Substitutions in a nanobody designed against a bacterial PIN domain protein

Target, a bacterial PIN domain-containing protein: MIYFLDTSYLVALTHSRDQFHQEAVSISKTLIQPIRLVTTSAVLMEFANMLSSPHLRGKAFNYIQLLKNDIHTEIVCVSEEQFESGLIMFGKYHDKEWGLVDCLSFLVMKEKGITLALTSDDHFEQAGFTTLLQL

Starting nanobody: QVQLVESGGGLVRTGGSLRLSCAASGSISSYNLIKWYRQAPGLQREWIATILPNDRIAYASSVEGRFTGSRENEETVYLYLNNLEPEDTAVYYCEVRVVSTAKRYWGQGTQVTVSS

Here is the predicted structure of the unmutated complex.
């Protein structure tokens, strides 16, 4: 099975006061089987920025290092071409509140045939993906 | 349209057990997520369990070790409630999220009442 890792899931895992913390932690324990995890460098940048306070940044740093060293996790480095395609999507959907990071995530998911998203963000459902966290 | 129906609720004494079921009225793809929630009067809906497409199960800490989920077949899932306490009194809901279509289906819920 292949899962996309979104910012809201990474925050939920690492921030104990996040409303989805318990669900995210419990689900993460079930993902230790042979699986594939995919995320993007844009998601990791957004995650790190959100946890940049002195008492949280160590958790973000450590978790990014774990993802980088995990053989089951692919981190897609966003190319110039992917950025331009994401920006076109961002500008196209006037009726959505999709951020540019979301648009990059949706493009990567479509390119790789990924349908399952580890996220609490309903934007992924609006884009036609199945979300795992409680909304 | 497919409908989900929860059943198996009822009145039970503290320490008792119930089996809840969630059944589809028609065919649903077996490649899905099943989520169980509960809601007590005046409280927010509480997540209880998620059955992943590979049948692995995540539980809320409040029910872990007492509740057990299972997928019976393509149309029916169970939630076994053991060692019930008054705090478990709630309406219990199942939700199916079909991976291939990204569609969600909800039931109307089944009442569980735990008396002392």
């Amino acid at each position: 099975m292949i899962y996309f890792l979104d910012t809201s899931y990474l925050v939920a895992l690492t921030h104990s006061r996040d409303q989805f913390h318990q669900e995210a932690v419990s689900i993460s324990k079930t993902l230790i089987q042979p699986i594939r995890l995919v995320t993007t460098s844009a998601v990791l940048m957004e995650f790190a920025n959100m946890l940049s306070s002195p008492h949280l940044r160590g958790k973000a740093f450590n978790y990014i290092q774990l993802l980088k060293n995990d053989i089951h996790t692919e981190i897609v480095c966003v190319s110039e071409e992917q950025f331009e395609s994401g920006l076109i999507m961002f500008g196209k959907y006037h009726d959505k509140e999709w951020g540019l990071v979301d648009c990059l995530s949706f493009l990567v998911m479509k390119e790789k045939g990924i349908t399952l998203a580890l996220t609490s963000d309903d934007h992924f459902e609006q884009a036609g993906f199945t979300t795992l966290l409680q909304l | 349209q497919v409908q989900l129906v929860e059943s198996g609720g009822g009145l039970v004494r503290t320490g008792g057990s119930l089996r809840l079921s969630c059944a589809a009225s028609g065919s649903i793809s077996s490649y899905n997520l099943i989520k169980w929630y509960r809601q007590a009067p005046g409280l927010q809906r509480e997540w209880i369990a998620t059955i992943l497409p590979n049948d692995r199960i995540a539980y809320a800490s409040s029910v872990e070790g007492r509740f057990t989920g299972s997928r019976e077949n393509e149309e029916t899932v169970y939630l076994y409630l053991n060692n019930l306490e008054p705090e478990d009194t709630a309406v219990y809901y199942c939700e199916v999220r079909v991976v291939s279509t990204a569609k969600r289906y909800w039931g109307q819920g089944t009442q569980v009442t735990v008396s002392s």

The site on the target comprised a helix face from Gln22 to Thr30, a nearby patch including Met1 and Leu116, and the C-terminal stretch from Glu125 to Leu135. Residues were numbered sequentially along each chain, not by an antibody scheme, and all substitutions were in the nanobody. Every structure and effect described here was computed, not measured.

The first step, P53F, replaced a CDR2 proline that rested against target Met1. Predicted binding was much weaker than for the starting design, and the complex could not be modelled reliably. Phenylalanine may have been too large, or the loop may have needed proline's rigidity.

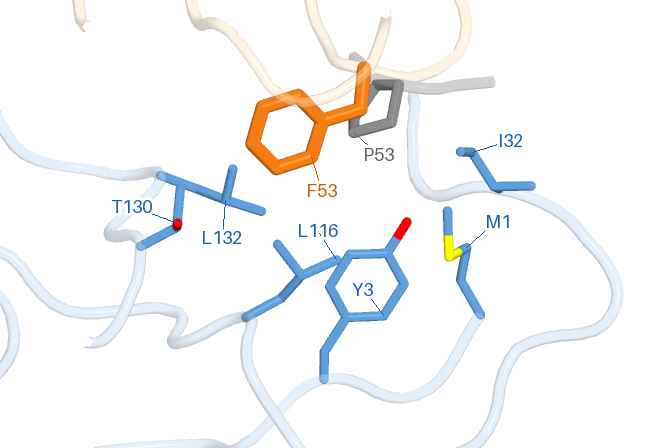
P53F near target Met1, Tyr3 and Leu132, with the old side chain gray, the new one orange and target residues blue. These views use one predicted model apiece and draw its polar contacts as dashes; the discussion ignores those that don't recur across predictions.

Step 2 was T50N+R97T. Thr50 in CDR2 grazed target Glu23, while Arg97 in CDR3 hydrogen-bonded to the target's Thr131 side chain and the backbone of Thr131 and Leu133. The pair gave far weaker predicted binding and no dependable pose. Threonine was probably too short to replace arginine, although the two effects could not be separated.

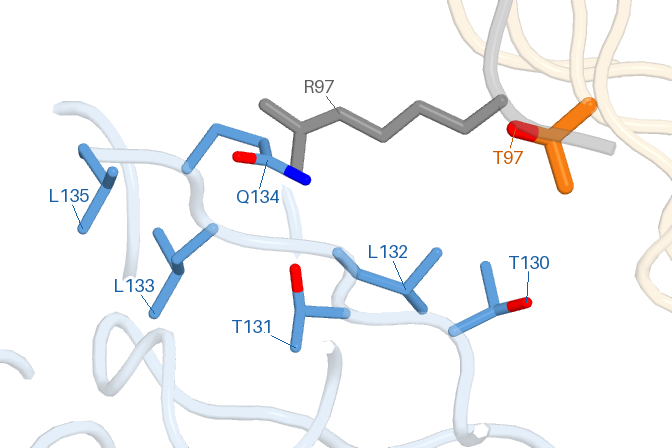
R97T beside target Thr131, Leu132 and Leu133.

Step 3, R97M, changed the same hydrogen-bonding arginine alone. Predicted binding was again much weaker, with the pose uncertain. Methionine is long but cannot donate side-chain hydrogen bonds, which suggested that reach was not enough.

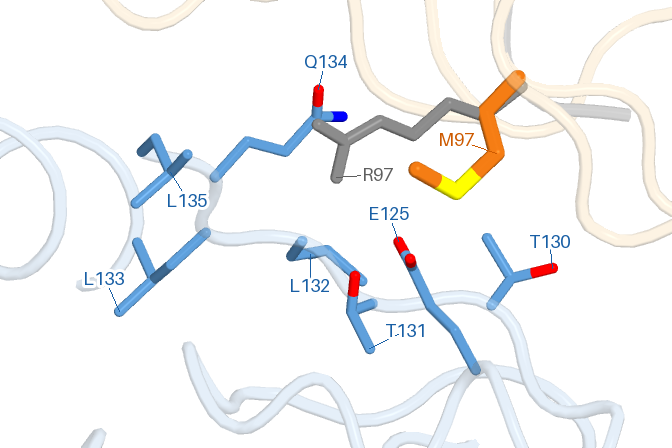
R97M with target Thr131, Leu133 and Leu135.

In step 4, R56S shortened a CDR2 arginine lying against target Thr30 and Gln33. Predicted binding became stronger, and this design became the running best. Ser56 only brushed Thr30, so the long, flexible arginine may have cost more to accommodate than its contacts returned.

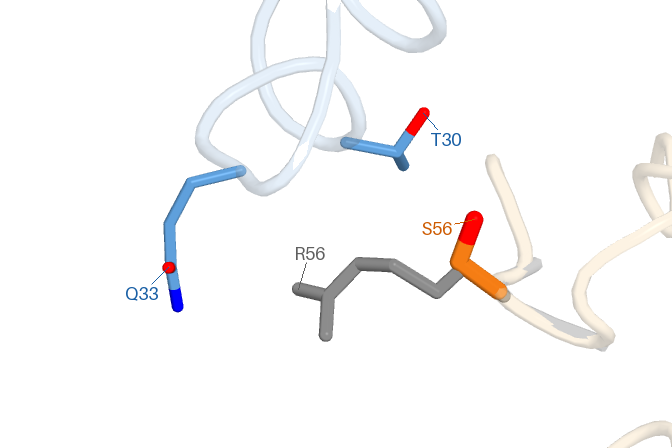
R56S next to target Thr30 and Gln33.

Step 5, T50K, put a positive charge in place of the threonine that lightly touched target Glu23. Predicted binding was far weaker than for the running best, and no reliable pose emerged. Nanobody Lys35 already paired with Glu23, so a second lysine may have brought crowding and repulsion.

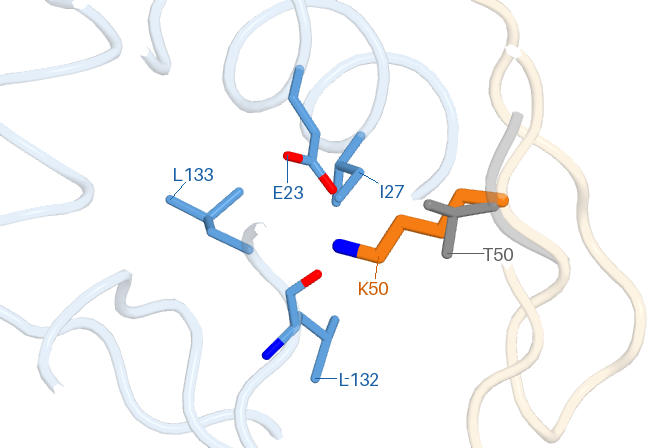
T50K laid onto the earlier design's pose, near target Glu23 and Ile27.

Step 6 tested R97L at the arginine bonded to target Thr131 and Leu133. The result was much weaker predicted binding, without a trustworthy pose. Like methionine, leucine offered no side-chain donors for the target's backbone carbonyls.

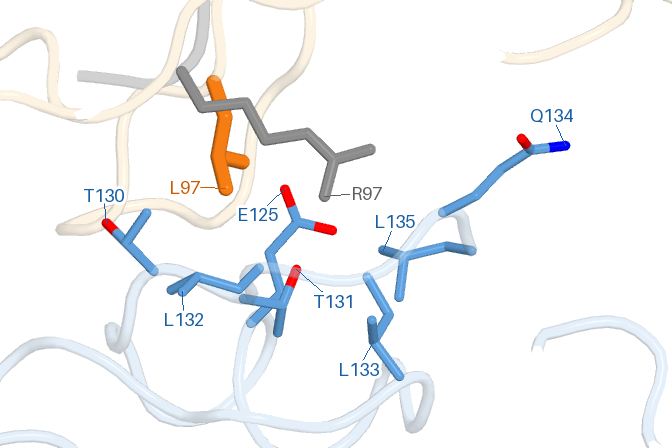
R97L laid onto the earlier design's pose, beside target Thr131 and Leu133.

In step 7, L52F enlarged a CDR2 leucine in contact with target Leu132. The nanobody could no longer be placed with confidence, and predicted binding was much weaker. As both side chains are hydrophobic, the ring's size or shape was the likelier problem.

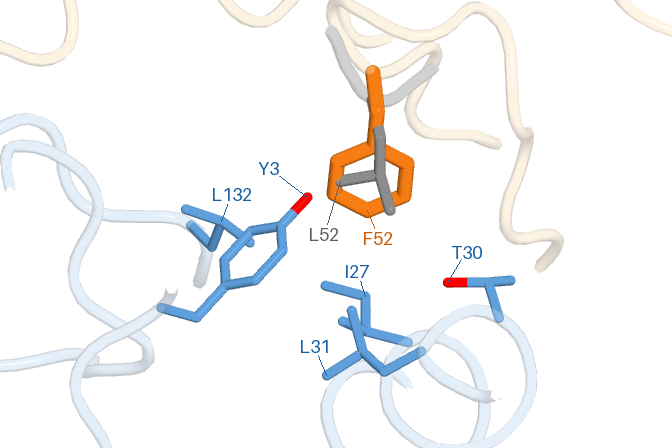
L52F laid onto the earlier design's pose, among target Ile27, Thr30 and Leu132.

Step 8, R104N, replaced a CDR3 arginine that formed a salt bridge with target Glu125 and lay against Leu135. Predicted binding was far weaker and the pose unresolved. Short, neutral asparagine could not form that salt bridge and probably could not reach Leu135.

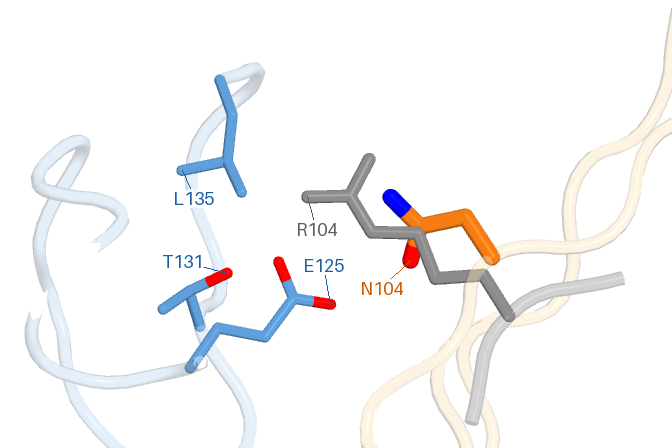
R104N laid onto the earlier design's pose, with target Glu125 and Leu135.

Step 9 combined K35D+L52Y. Lys35 in CDR1 formed a salt bridge with target Glu23 and a hydrogen bond to the backbone of target Leu132, which Leu52 also touched. Much weaker predicted binding followed, with no credible pose. Either change could have been responsible, since aspartate would repel Glu23 and tyrosine again put a ring at position 52.

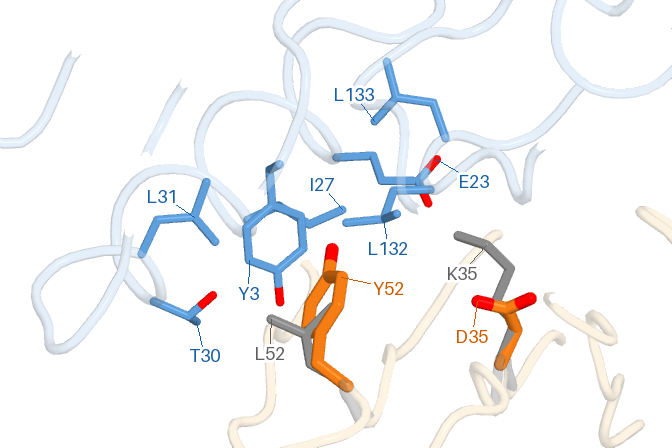
K35D+L52Y laid onto the earlier design's pose, around target Glu23, Ile27 and Leu132.

Step 10 was I57T+A58Y in CDR2, where Ile57 skimmed target Thr30 and Ala58 sat against target Ser26 and Ile27. Predicted binding was far weaker, and the arrangement of the complex was doubtful. Tyrosine may not have fitted so close to the helix, but it was not tested alone.

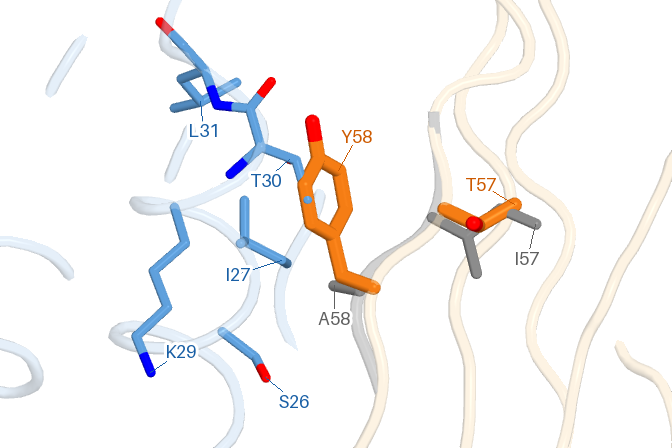
I57T+A58Y laid onto the earlier design's pose, along target Ser26, Ile27 and Thr30.

Step 11, L33I, moved the branch point of a CDR1 side chain touching target Thr130 and Leu132. It gave stronger predicted binding and was carried forward with R56S. Ile33 retained only the Leu132 contact, but nanobody Trp47 gained a hydrogen bond to target Glu23 and contact with Gln134, and Arg97 met target Leu135. The benefit may therefore have come from a small resettling of the interface.

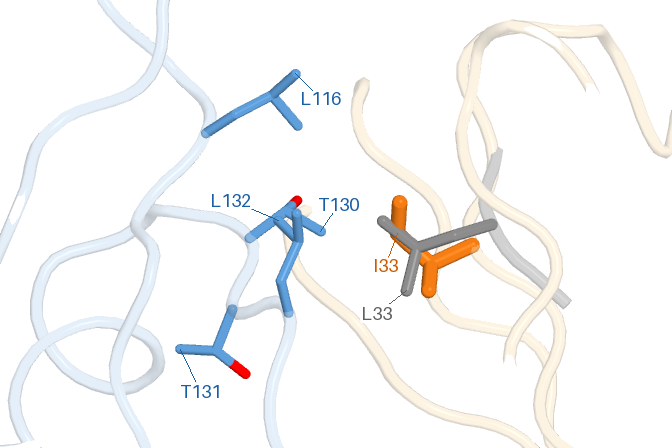
L33I with target Leu116, Thr130 and Leu132.

Step 12 paired K35Y+A102T. Lys35 bonded to target Glu23 and Leu132 and now also touched Leu133, while Ala102 in CDR3 nestled against target Gly128 and Phe129. Against the new running best, predicted binding was much weaker, with no settled pose. Loss of the salt bridge or crowding by threonine could each have explained this.

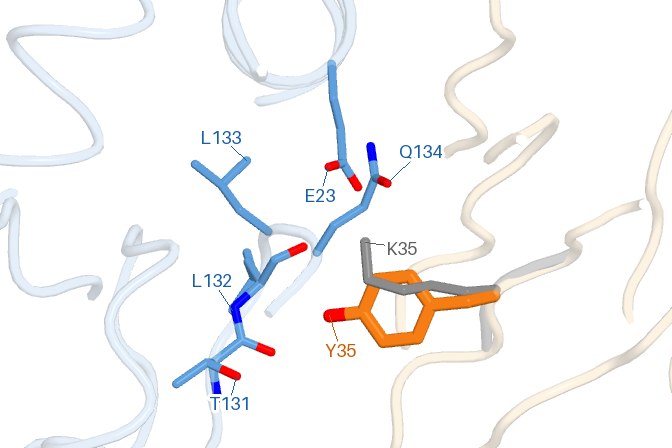
K35Y laid onto the earlier design's pose, near target Glu23, Leu132 and Leu133.

In step 13, A102G removed the methyl group from the alanine beside target Gly128 and Phe129. Predicted binding was far weaker, and the pose was unreliable. Glycine probably gave up a close fit and may also have loosened CDR3.

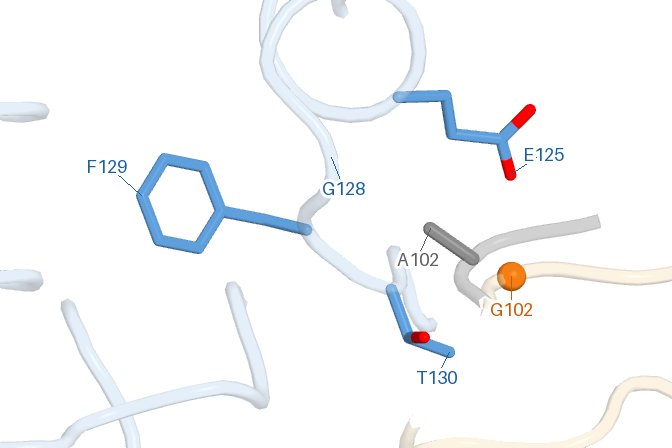
A102G beside target Gly128 and Phe129.

Step 14 was N54M+Y59Q in CDR2. Asn54 made marginal contact with target Ile32, and the backbone of Tyr59 hydrogen-bonded to target Ser26. The combination yielded much weaker predicted binding and an uncertain complex. The earlier contacts did not explain this, since glutamine could make the same backbone bond.

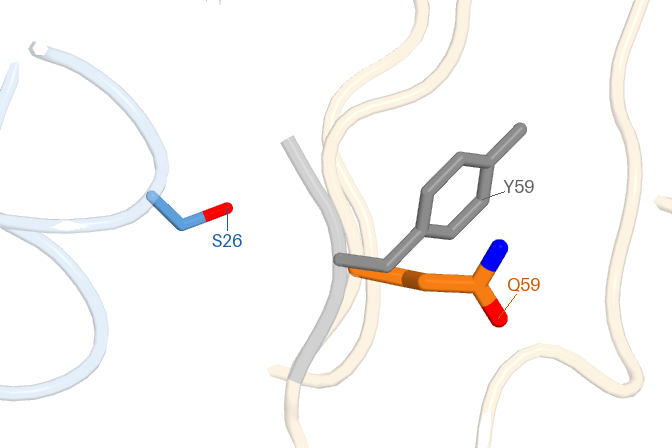
Y59Q laid onto the earlier design's pose, next to target Ser26.

Step 15, K35I, changed only the lysine linking target Glu23 with Leu132 and Leu133. No dependable pose was found, and predicted binding was far weaker. Isoleucine could supply neither the salt bridge nor the hydrogen bond, which pointed to a need for lysine's charged tip.

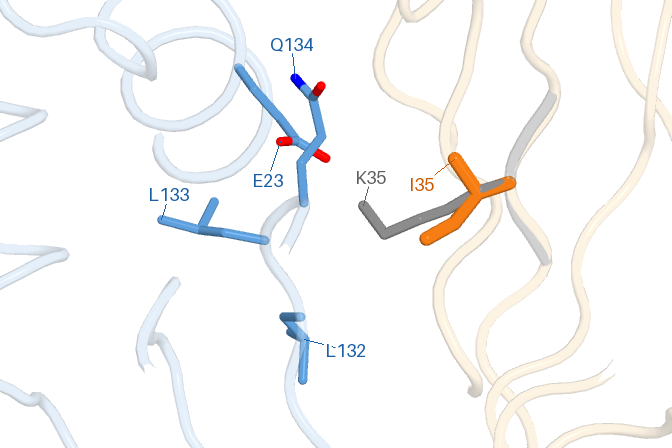
K35I laid onto the earlier design's pose, with target Glu23, Leu132 and Leu133.

Step 16, K35D+Y59H, altered that same lysine and the tyrosine whose backbone bonded to target Ser26. Predicted binding was much weaker, and the pose remained in doubt. An acid facing Glu23 was a plausible cause, though histidine may have contributed.

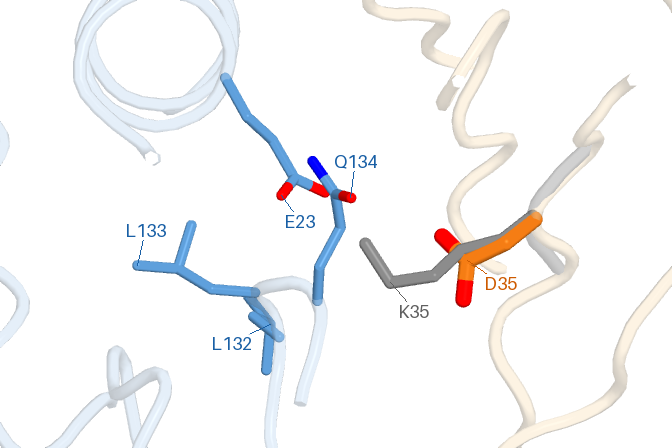
K35D laid onto the earlier design's pose, near target Glu23 and Leu132.

In step 17, R104K exchanged one basic residue for another at the position contacting target Glu125 and Leu135. Far weaker binding was predicted. Lys104 kept the salt bridge with Glu125 but lost contact with Leu135, suggesting that arginine's length and flat guanidinium group mattered as well as its charge.

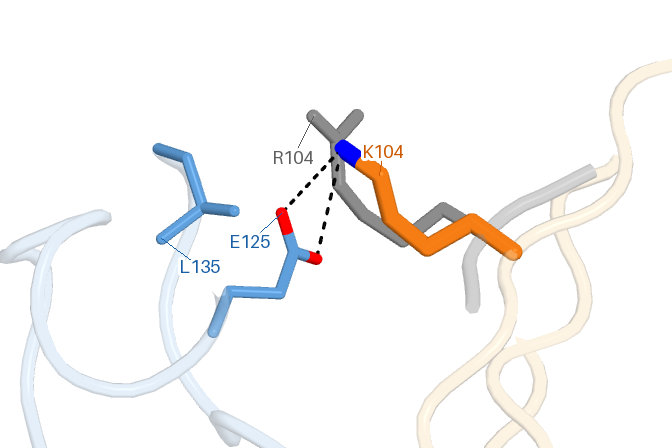
R104K with target Glu125 and Leu135.

Step 18 was N54G+S56A in CDR2, where Asn54 grazed target Ile32 and Ser56 grazed target Thr30 and Ile32. Predicted binding was stronger, and both substitutions were kept. Gly54 had no consistent target contact and Ala56 only brushed Thr30, while the Trp47 hydrogen bond to Glu23 and the Arg97 contact with Leu135 disappeared. These contacts did not explain the gain. The loop may have adopted its shape more easily, but neither substitution could be credited alone.

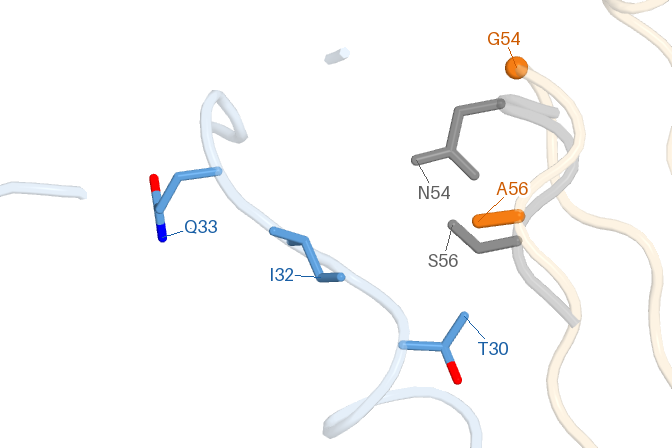
N54G+S56A near target Thr30, Ile32 and Gln33.

The best design overall carried L33I+N54G+R56A relative to the start. Its predicted binding was much stronger than that of the starting nanobody, and its interface was modelled with confidence.

Final nanobody: QVQLVESGGGLVRTGGSLRLSCAASGSISSYNIIKWYRQAPGLQREWIATILPGDAIAYASSVEGRFTGSRENEETVYLYLNNLEPEDTAVYYCEVRVVSTAKRYWGQGTQVTVSS

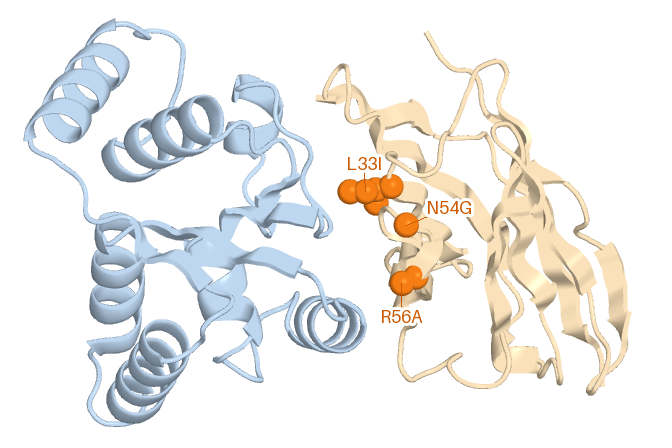
The whole final complex, with the target pale blue, the nanobody pale orange and side chains that differ from the start as orange spheres.

For this target, the predictions favored three basic anchors on the nanobody: Lys35 between target Glu23 and the Leu132 backbone, Arg97 donating hydrogen bonds to target Thr131 and Leu133, and Arg104 spanning target Glu125 and Leu135. Around them they favored compact nonpolar side chains, with Ile33 against target Leu132, Leu52 near Thr30, Pro53 against Met1, Ala58 against the helix and Ala102 against Gly128 and Phe129. Small residues suited positions 54 and 56 at the edge of the site. The predictions argued against replacing any anchor, even with lysine at 104, and against phenylalanine at 52 or 53, lysine at 50 and glycine at 102. Changes at 57, 58 and 59 were also disfavored, but were tested only in pairs.